# Fitting a minibinder to an NAD(P)-binding domain

A surface that sets greasy side chains beside charged ones poses a double problem: a binder has to shield the hydrocarbon from water while leaving each charge solvated or paired. The target here, an NAD(P)-binding domain-containing protein from Micrococcales, offers such a site, with a largely hydrophobic helical stretch next to more polar loops.

Target sequence: MRVVIVGASGRSGGAAVAHALAAGHEVVSVVRRPESAPEGTIVATADARDVAGLTAALRGADAVISTIGHVRADGDVVLLQEGMTALLAAMDAAGVARVIAVSASGAYVAQDDPLSRFVAKPILERVLKANNTDTRAMDAALAASAAEWTSLRPSRLIPGTGGADYRVSVDRTVRWHYSTRFDTVGRAAVQALSRPEWIRHAVYITE

Starting minibinder, 73 residues with three helices: DDDDDDDDDEELKELQELTKKAEPKLIELAEAVKKLDYDEKEKAYKKTIKESKDHPKLQKIYKTLFDIMLQLF

All structures and outcomes here are computed by a model, not measured. Each step is compared with the working design, the best so far, and its substitutions carry forward only if it scores above that design.

## Step 1: D39->G

What happens when glycine replaces this helix 2 aspartate?

Prediction: The variant scores far below the working design. Binder D39 forms a salt bridge with target R11, and with glycine no reliable binding arrangement emerges. Both the lost charge and a looser helix could contribute.

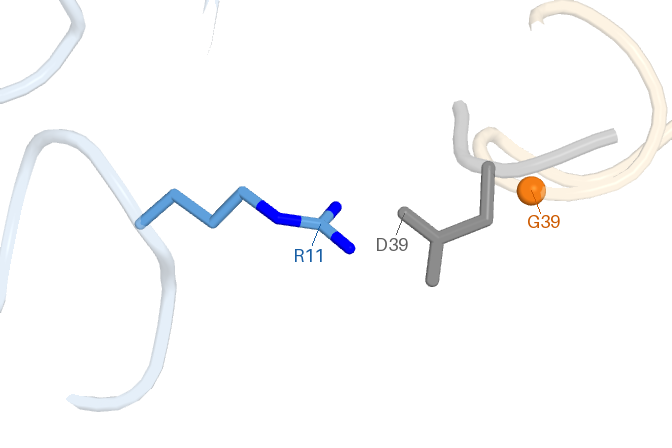
D39->G, overlaid on the earlier pose near target R11, with the old side chain gray, the new residue orange and target residues blue. Throughout, dashed lines are the polar contacts of just the one model drawn; some don't hold up in repeat predictions, and the text doesn't count them.

## Step 2: L12->F

How does an aromatic ring fare early in helix 1?

Prediction: It scores below the working design. Leucine rests against target P114 and F118, whereas the phenylalanine variant cannot be placed with confidence. Shape may matter here as well as hydrophobicity.

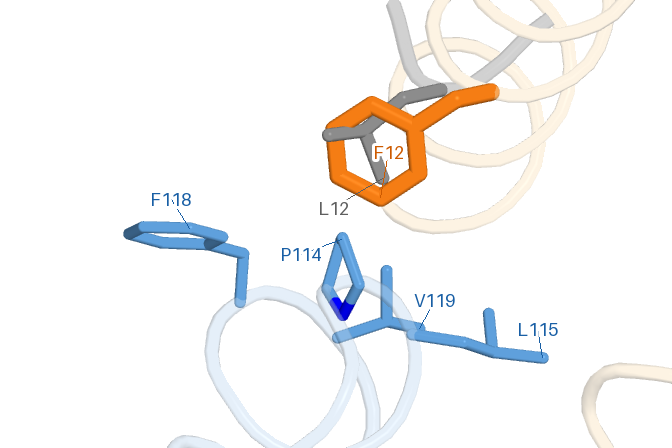
L12->F beside target P114, L115, F118 and V119.

## Step 3: K35->D, Y38->V and Q71->I

What follows from one substitution in each helix?

Prediction: Together they score far below the working design. Binder K35 originally touches target D74. Binder Y38 lies against target R11, P159 and F182 and hydrogen-bonds to the L157 backbone, while binder Q71 hydrogen-bonds to target S105. The new side chains cannot make those bonds, and the binder's placement becomes uncertain, but no single substitution can be blamed.

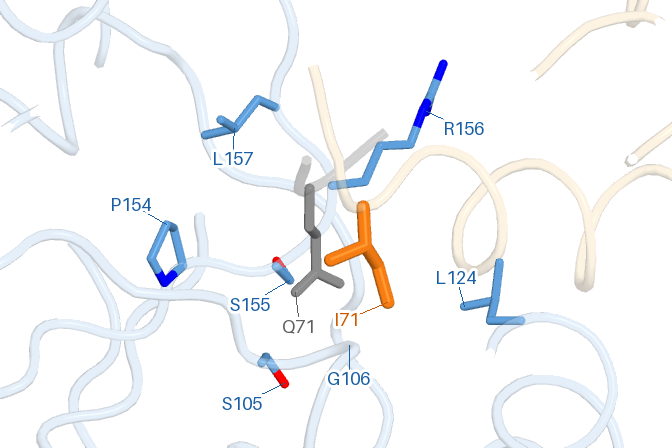
Q71->I among target residues including S105, S155 and R156.

## Step 4: Y45->N

How does a small amide compare with tyrosine in helix 2?

Prediction: Asparagine scores far below tyrosine and leaves no dependable model of the complex. Binder Y45 has no steady target contact in this design, so contacts do not explain the result. The ring might support the binder's own fold.

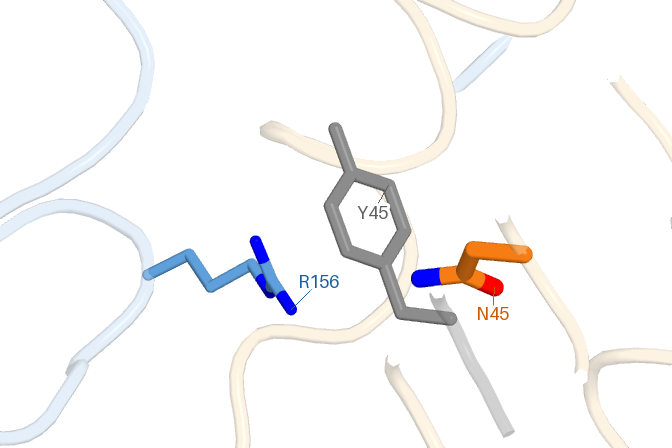
Y45->N near target R156.

## Step 5: L70->I

Does moving a side-chain branch matter near the end of helix 3?

Prediction: Isoleucine scores below leucine. Both lean on target R156, but the backbone-to-backbone hydrogen bond with target L157 disappears. Branching closer to the main chain may disturb the geometry that bond needs.

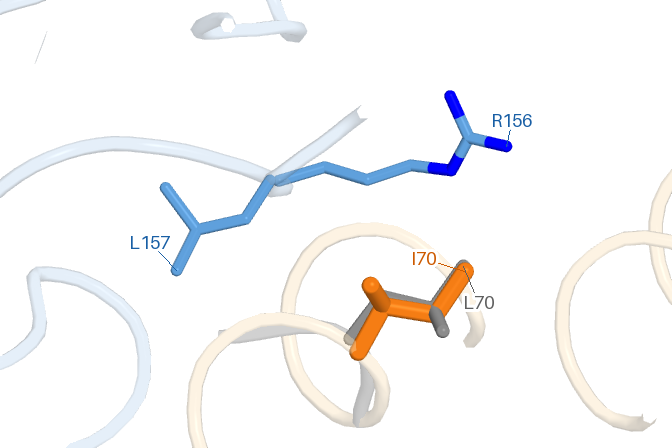
L70->I with target R156 and L157.

## Step 6: L65->F

What does a larger hydrophobic residue do within helix 3?

Prediction: This design scores far below the working one. Leucine meets target I123 and L124, and phenylalanine leaves the docking unresolved. A rigid ring plausibly needs more room than the target helix allows.

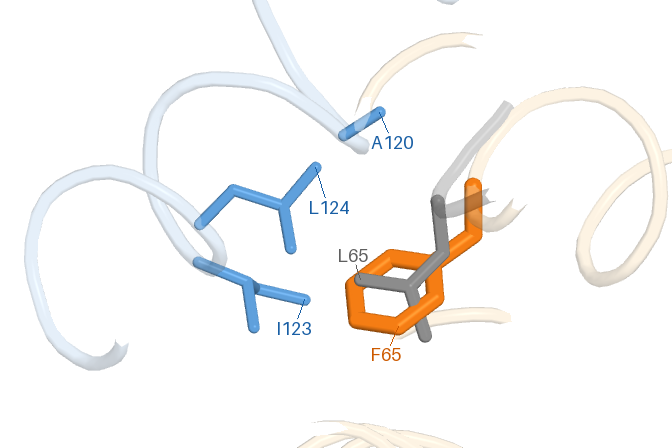
L65->F facing target A120, I123 and L124.

## Step 7: T64->M

How does a long, flexible side chain fare in place of this helix 3 threonine?

Prediction: The result scores below the working design. Methionine keeps target L115 but trades A120 for V119. Elsewhere, binder L12, K34 and L70 lose their packing against target P114, L128 and R156, respectively, suggesting that the extra length unsettles the wider fit.

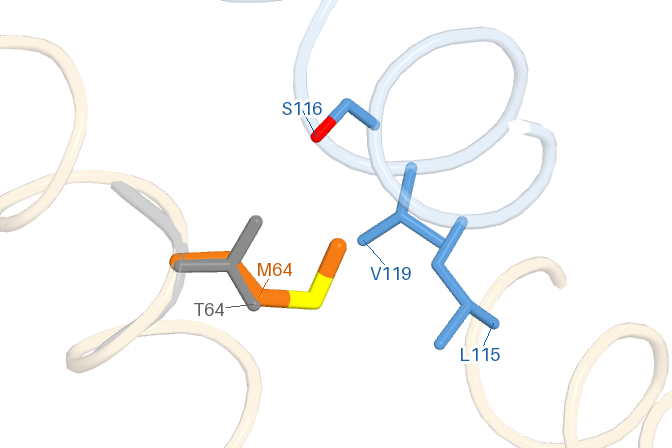
T64->M near target L115, S116 and V119, with the old binder overlaid on the new pose.

## Step 8: L36->F

What if the loop after helix 1 carries phenylalanine?

Prediction: The variant scores far below the working design, with no trustworthy bound structure. Leucine only grazes target V71 and R72, so its contacts offer little explanation for so large a drop.

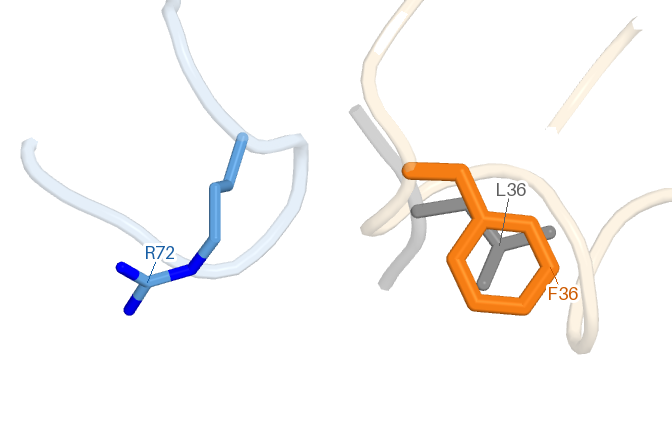
L36->F beside target R72.

## Step 9: A30->H

How does histidine compare with this helix 1 alanine?

Prediction: It scores far below alanine. The original methyl group sits against target V127, and the histidine variant has no clear placement. A larger, polar ring may be hard to accommodate against that nonpolar surface.

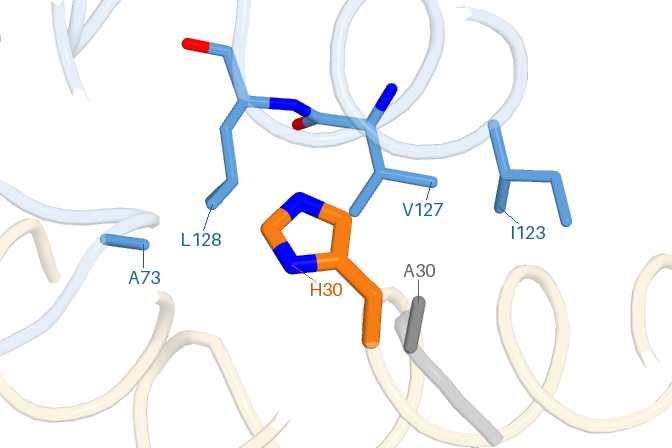
A30->H, overlaid on the earlier pose, near target A73, I123, V127 and L128.

## Step 10: L12->I, L36->I and E40->L

What comes of two leucine-to-isoleucine swaps plus a new leucine in helix 2?

Prediction: The combination scores far below the working design, and its binding geometry is uncertain. Beforehand, binder L12 contacts target P114 and F118, while binder L36 and E40 only brush target R72. Altered branching or lost charge could matter, but their effects cannot be separated.

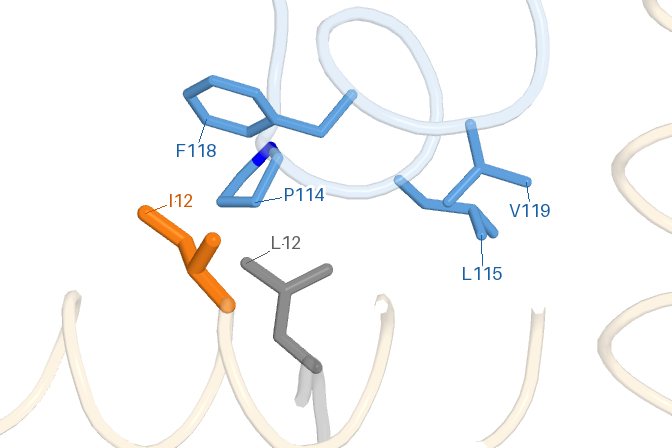
L12->I with target P114, L115, F118 and V119.

## Step 11: T19->I

What happens when this helix 1 position becomes fully nonpolar?

Prediction: Isoleucine scores far below threonine. Binder T19 nestles against target V119 and I123, seemingly suitable neighbours for isoleucine, yet no convincing complex forms in the model. The added bulk may outweigh the chemical match.

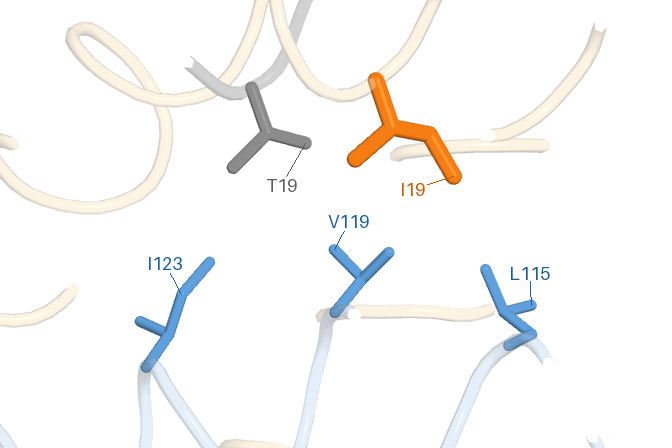
T19->I near target L115, V119 and I123.

## Step 12: Q71->Y

How does tyrosine fare at the end of helix 3?

Prediction: It scores below the working design. Glutamine hydrogen-bonds to target S105 and touches S155 and R156, whereas tyrosine lies against target A104 and G106. Binder D67 gains target Y178, and binder T19 loses target I123. The new packing apparently fails to replace what the amide provides.

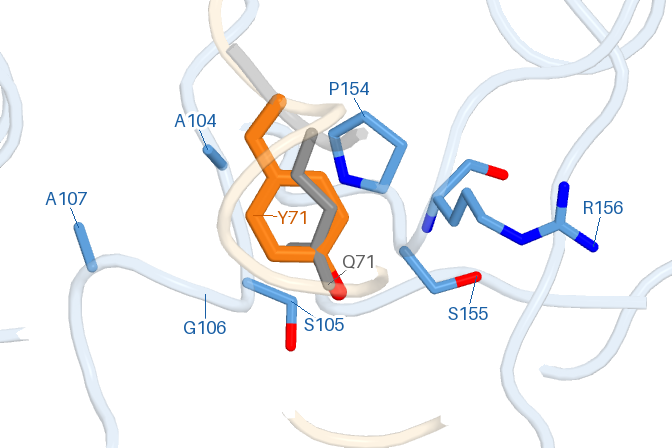
Q71->Y among target residues including A104, S105, G106 and R156.

## Step 13: L65->A

What does trimming this helix 3 leucine to a methyl group do?

Prediction: The variant scores above the working design and takes its place. Alanine keeps target L124 and gives up I123. Binder L15, L26 and K57 gain contacts with target F118, L124 and L115, respectively, while binder L12, Q16 and T19 lose theirs with target P114, F118 and V119.

With phenylalanine far below leucine and alanine above it, a reasonable inference is that less bulk here lets the surrounding helices settle more favorably. Later steps include A65.

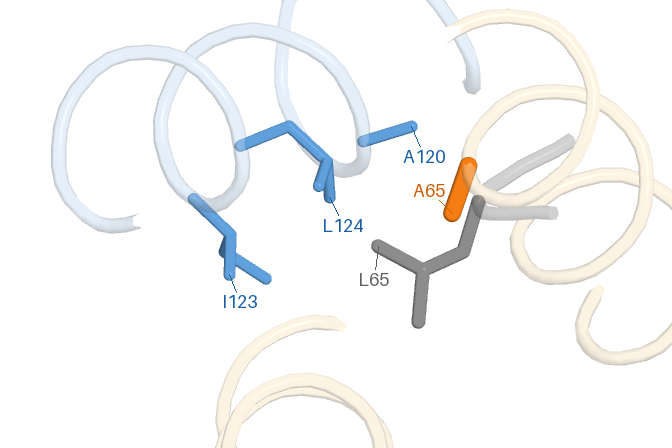
L65->A facing target A120, I123 and L124.

## Step 14: Q16->I, A30->L and D67->N

What if helix 1 gains hydrocarbon while helix 3 loses a charge?

Prediction: The trio scores far below the working design. Binder I16 skims target F118 and V119, and binder L30 meets target V127 more fully than alanine does. Binder D67 has a salt bridge with target R156 and a hydrogen bond to target H177; asparagine instead hydrogen-bonds to that arginine and touches target Y178. The contacts gained in step 13 also vanish. Losing the charge pair is a plausible cause, though it is not isolated.

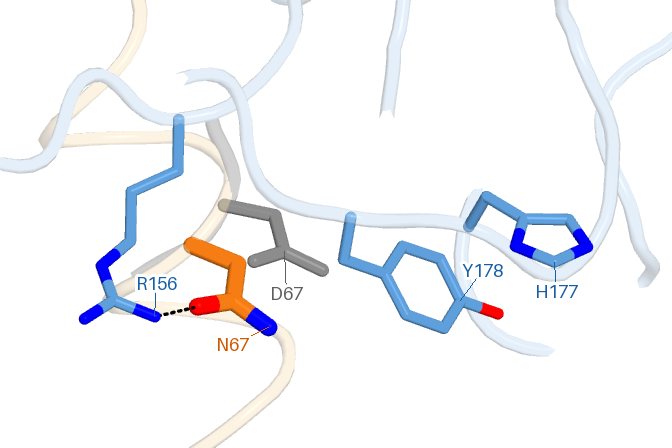
D67->N with target R156, H177 and Y178.

## Step 15: A22->M, Y45->F and I68->V

How does the design respond to a nonpolar replacement in every helix?

Prediction: It scores far below the working design, and the binder shifts position. Binder residue 22 loses its faint touch on target V119 and I123, and residue 45 leaves target R156. Binder I68 contacts target V109 and L124, whereas valine meets target A120, I123 and L124. Any of the substitutions could drive the shift.

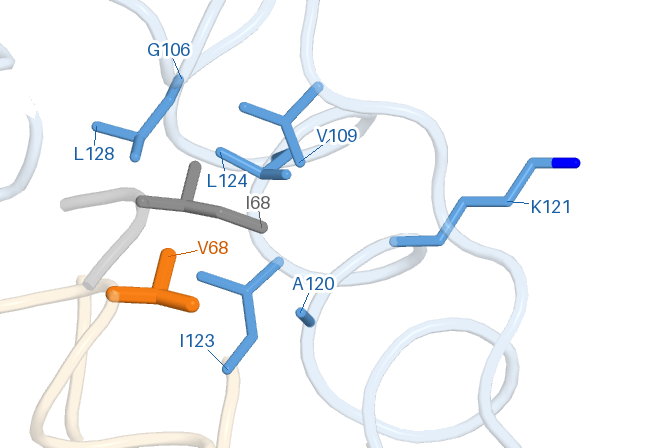
I68->V among target residues including V109, A120, I123 and L124.

## Step 16: E23->K

What does reversing a charge in helix 1 do?

Prediction: Lysine scores far below glutamate, leaving the binder's position in doubt. Binder E23 lies against target I123 and forms a salt bridge with target R126. Lysine probably turns that attraction into repulsion.

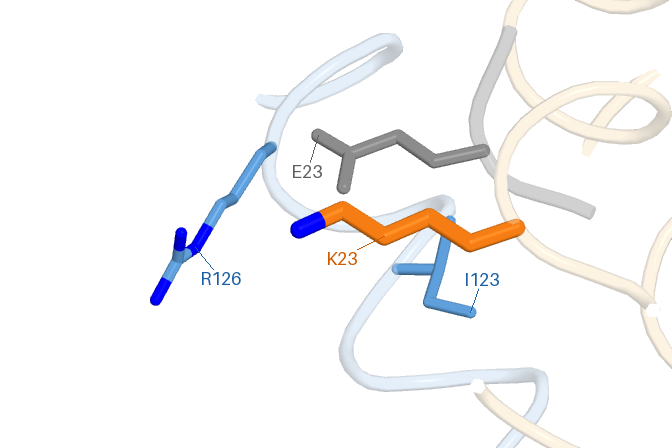
E23->K beside target I123 and R126.

## Step 17: I27->V, I68->M and L70->Q

What follows from shortening a helix 1 side chain and replacing two in helix 3?

Prediction: This set scores far below the working design. Binder residue 27 stays marginal near target V127, and residue 70 still touches target R156. Methionine keeps target L124 but exchanges V109 for G106 and K121. Binder K60 loses its salt bridge to target D113 and its hydrogen bond to target H177. Those polar losses may outweigh the new packing of binder L72 against target A73 and N131.

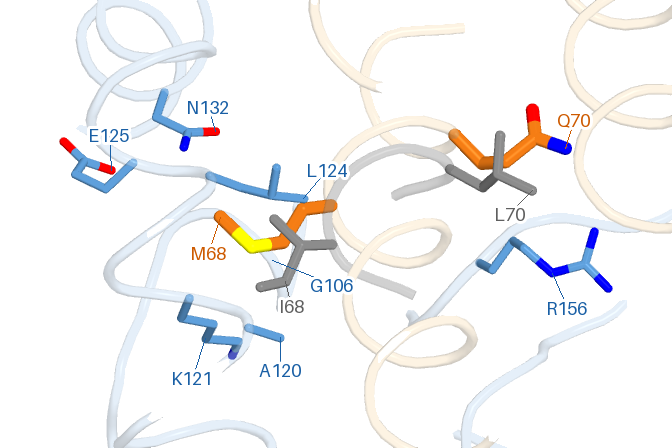
I68->M and L70->Q near target residues including G106, K121, L124 and R156.

## Step 18: D7->V, H55->D and F66->M

How do two loop substitutions fare alongside methionine in helix 3?

Prediction: Together they score above the working design and are kept. Binder V7 picks up a glancing contact with target F118, residue 55 has no steady partner before or after, and residue 66 still only brushes target R156. Binder L26 and K63 lose packing against target L124 and H177, respectively. The contacts do not explain the gain, and the credit belongs to the group.

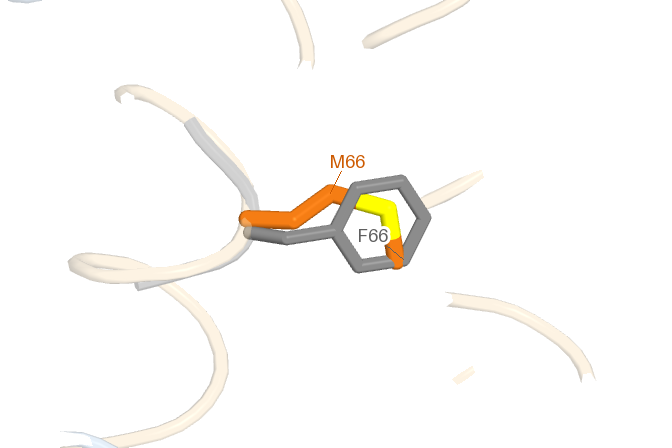
F66->M, with no target residue close enough to be drawn.

## The resulting design

The best design overall carries D7->V, H55->D, L65->A and F66->M. It scores far above the start, and its interface is predicted with confidence.

Final sequence: DDDDDDVDDEELKELQELTKKAEPKLIELAEAVKKLDYDEKEKAYKKTIKESKDDPKLQKIYKTAMDIMLQLF

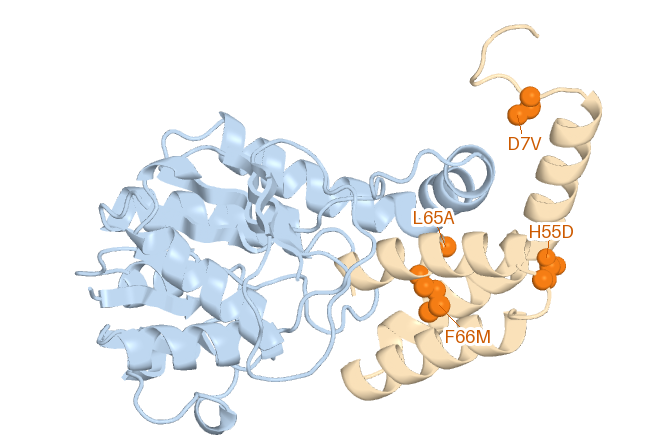
The final complex, with the target pale blue, the binder pale orange and side chains that differ from the start as orange spheres.

## What this target wants from a binder

The predictions favor closely fitted, modestly sized side chains along the target's hydrophobic stretch from L115 to L128. Binder L15, T19, L26, I61, T64, A65, I68 and L72 cover much of it. Alanine is the preferred residue among those tried at 65, and enlarging 19, 30, 64 or 65 alone scores below the original in each case tested.

Around that patch, the predictions favor acidic partners for the target's arginines: binder E23 for target R126, and binder E42 and D67 for target R156. Binder K60 pairs with target D113. Binder D39 is also worth keeping, although its starting salt bridge is absent from the final interface. The binder's tyrosines at 38 and 45 lie against target R11 and R156, respectively, while its Q71 amide bonds to target S105 and its L70 backbone to target L157.

The changes to avoid, by these predictions, are crowding the hydrophobic face, removing or reversing paired charges, and giving up a hydrogen bond for extra bulk.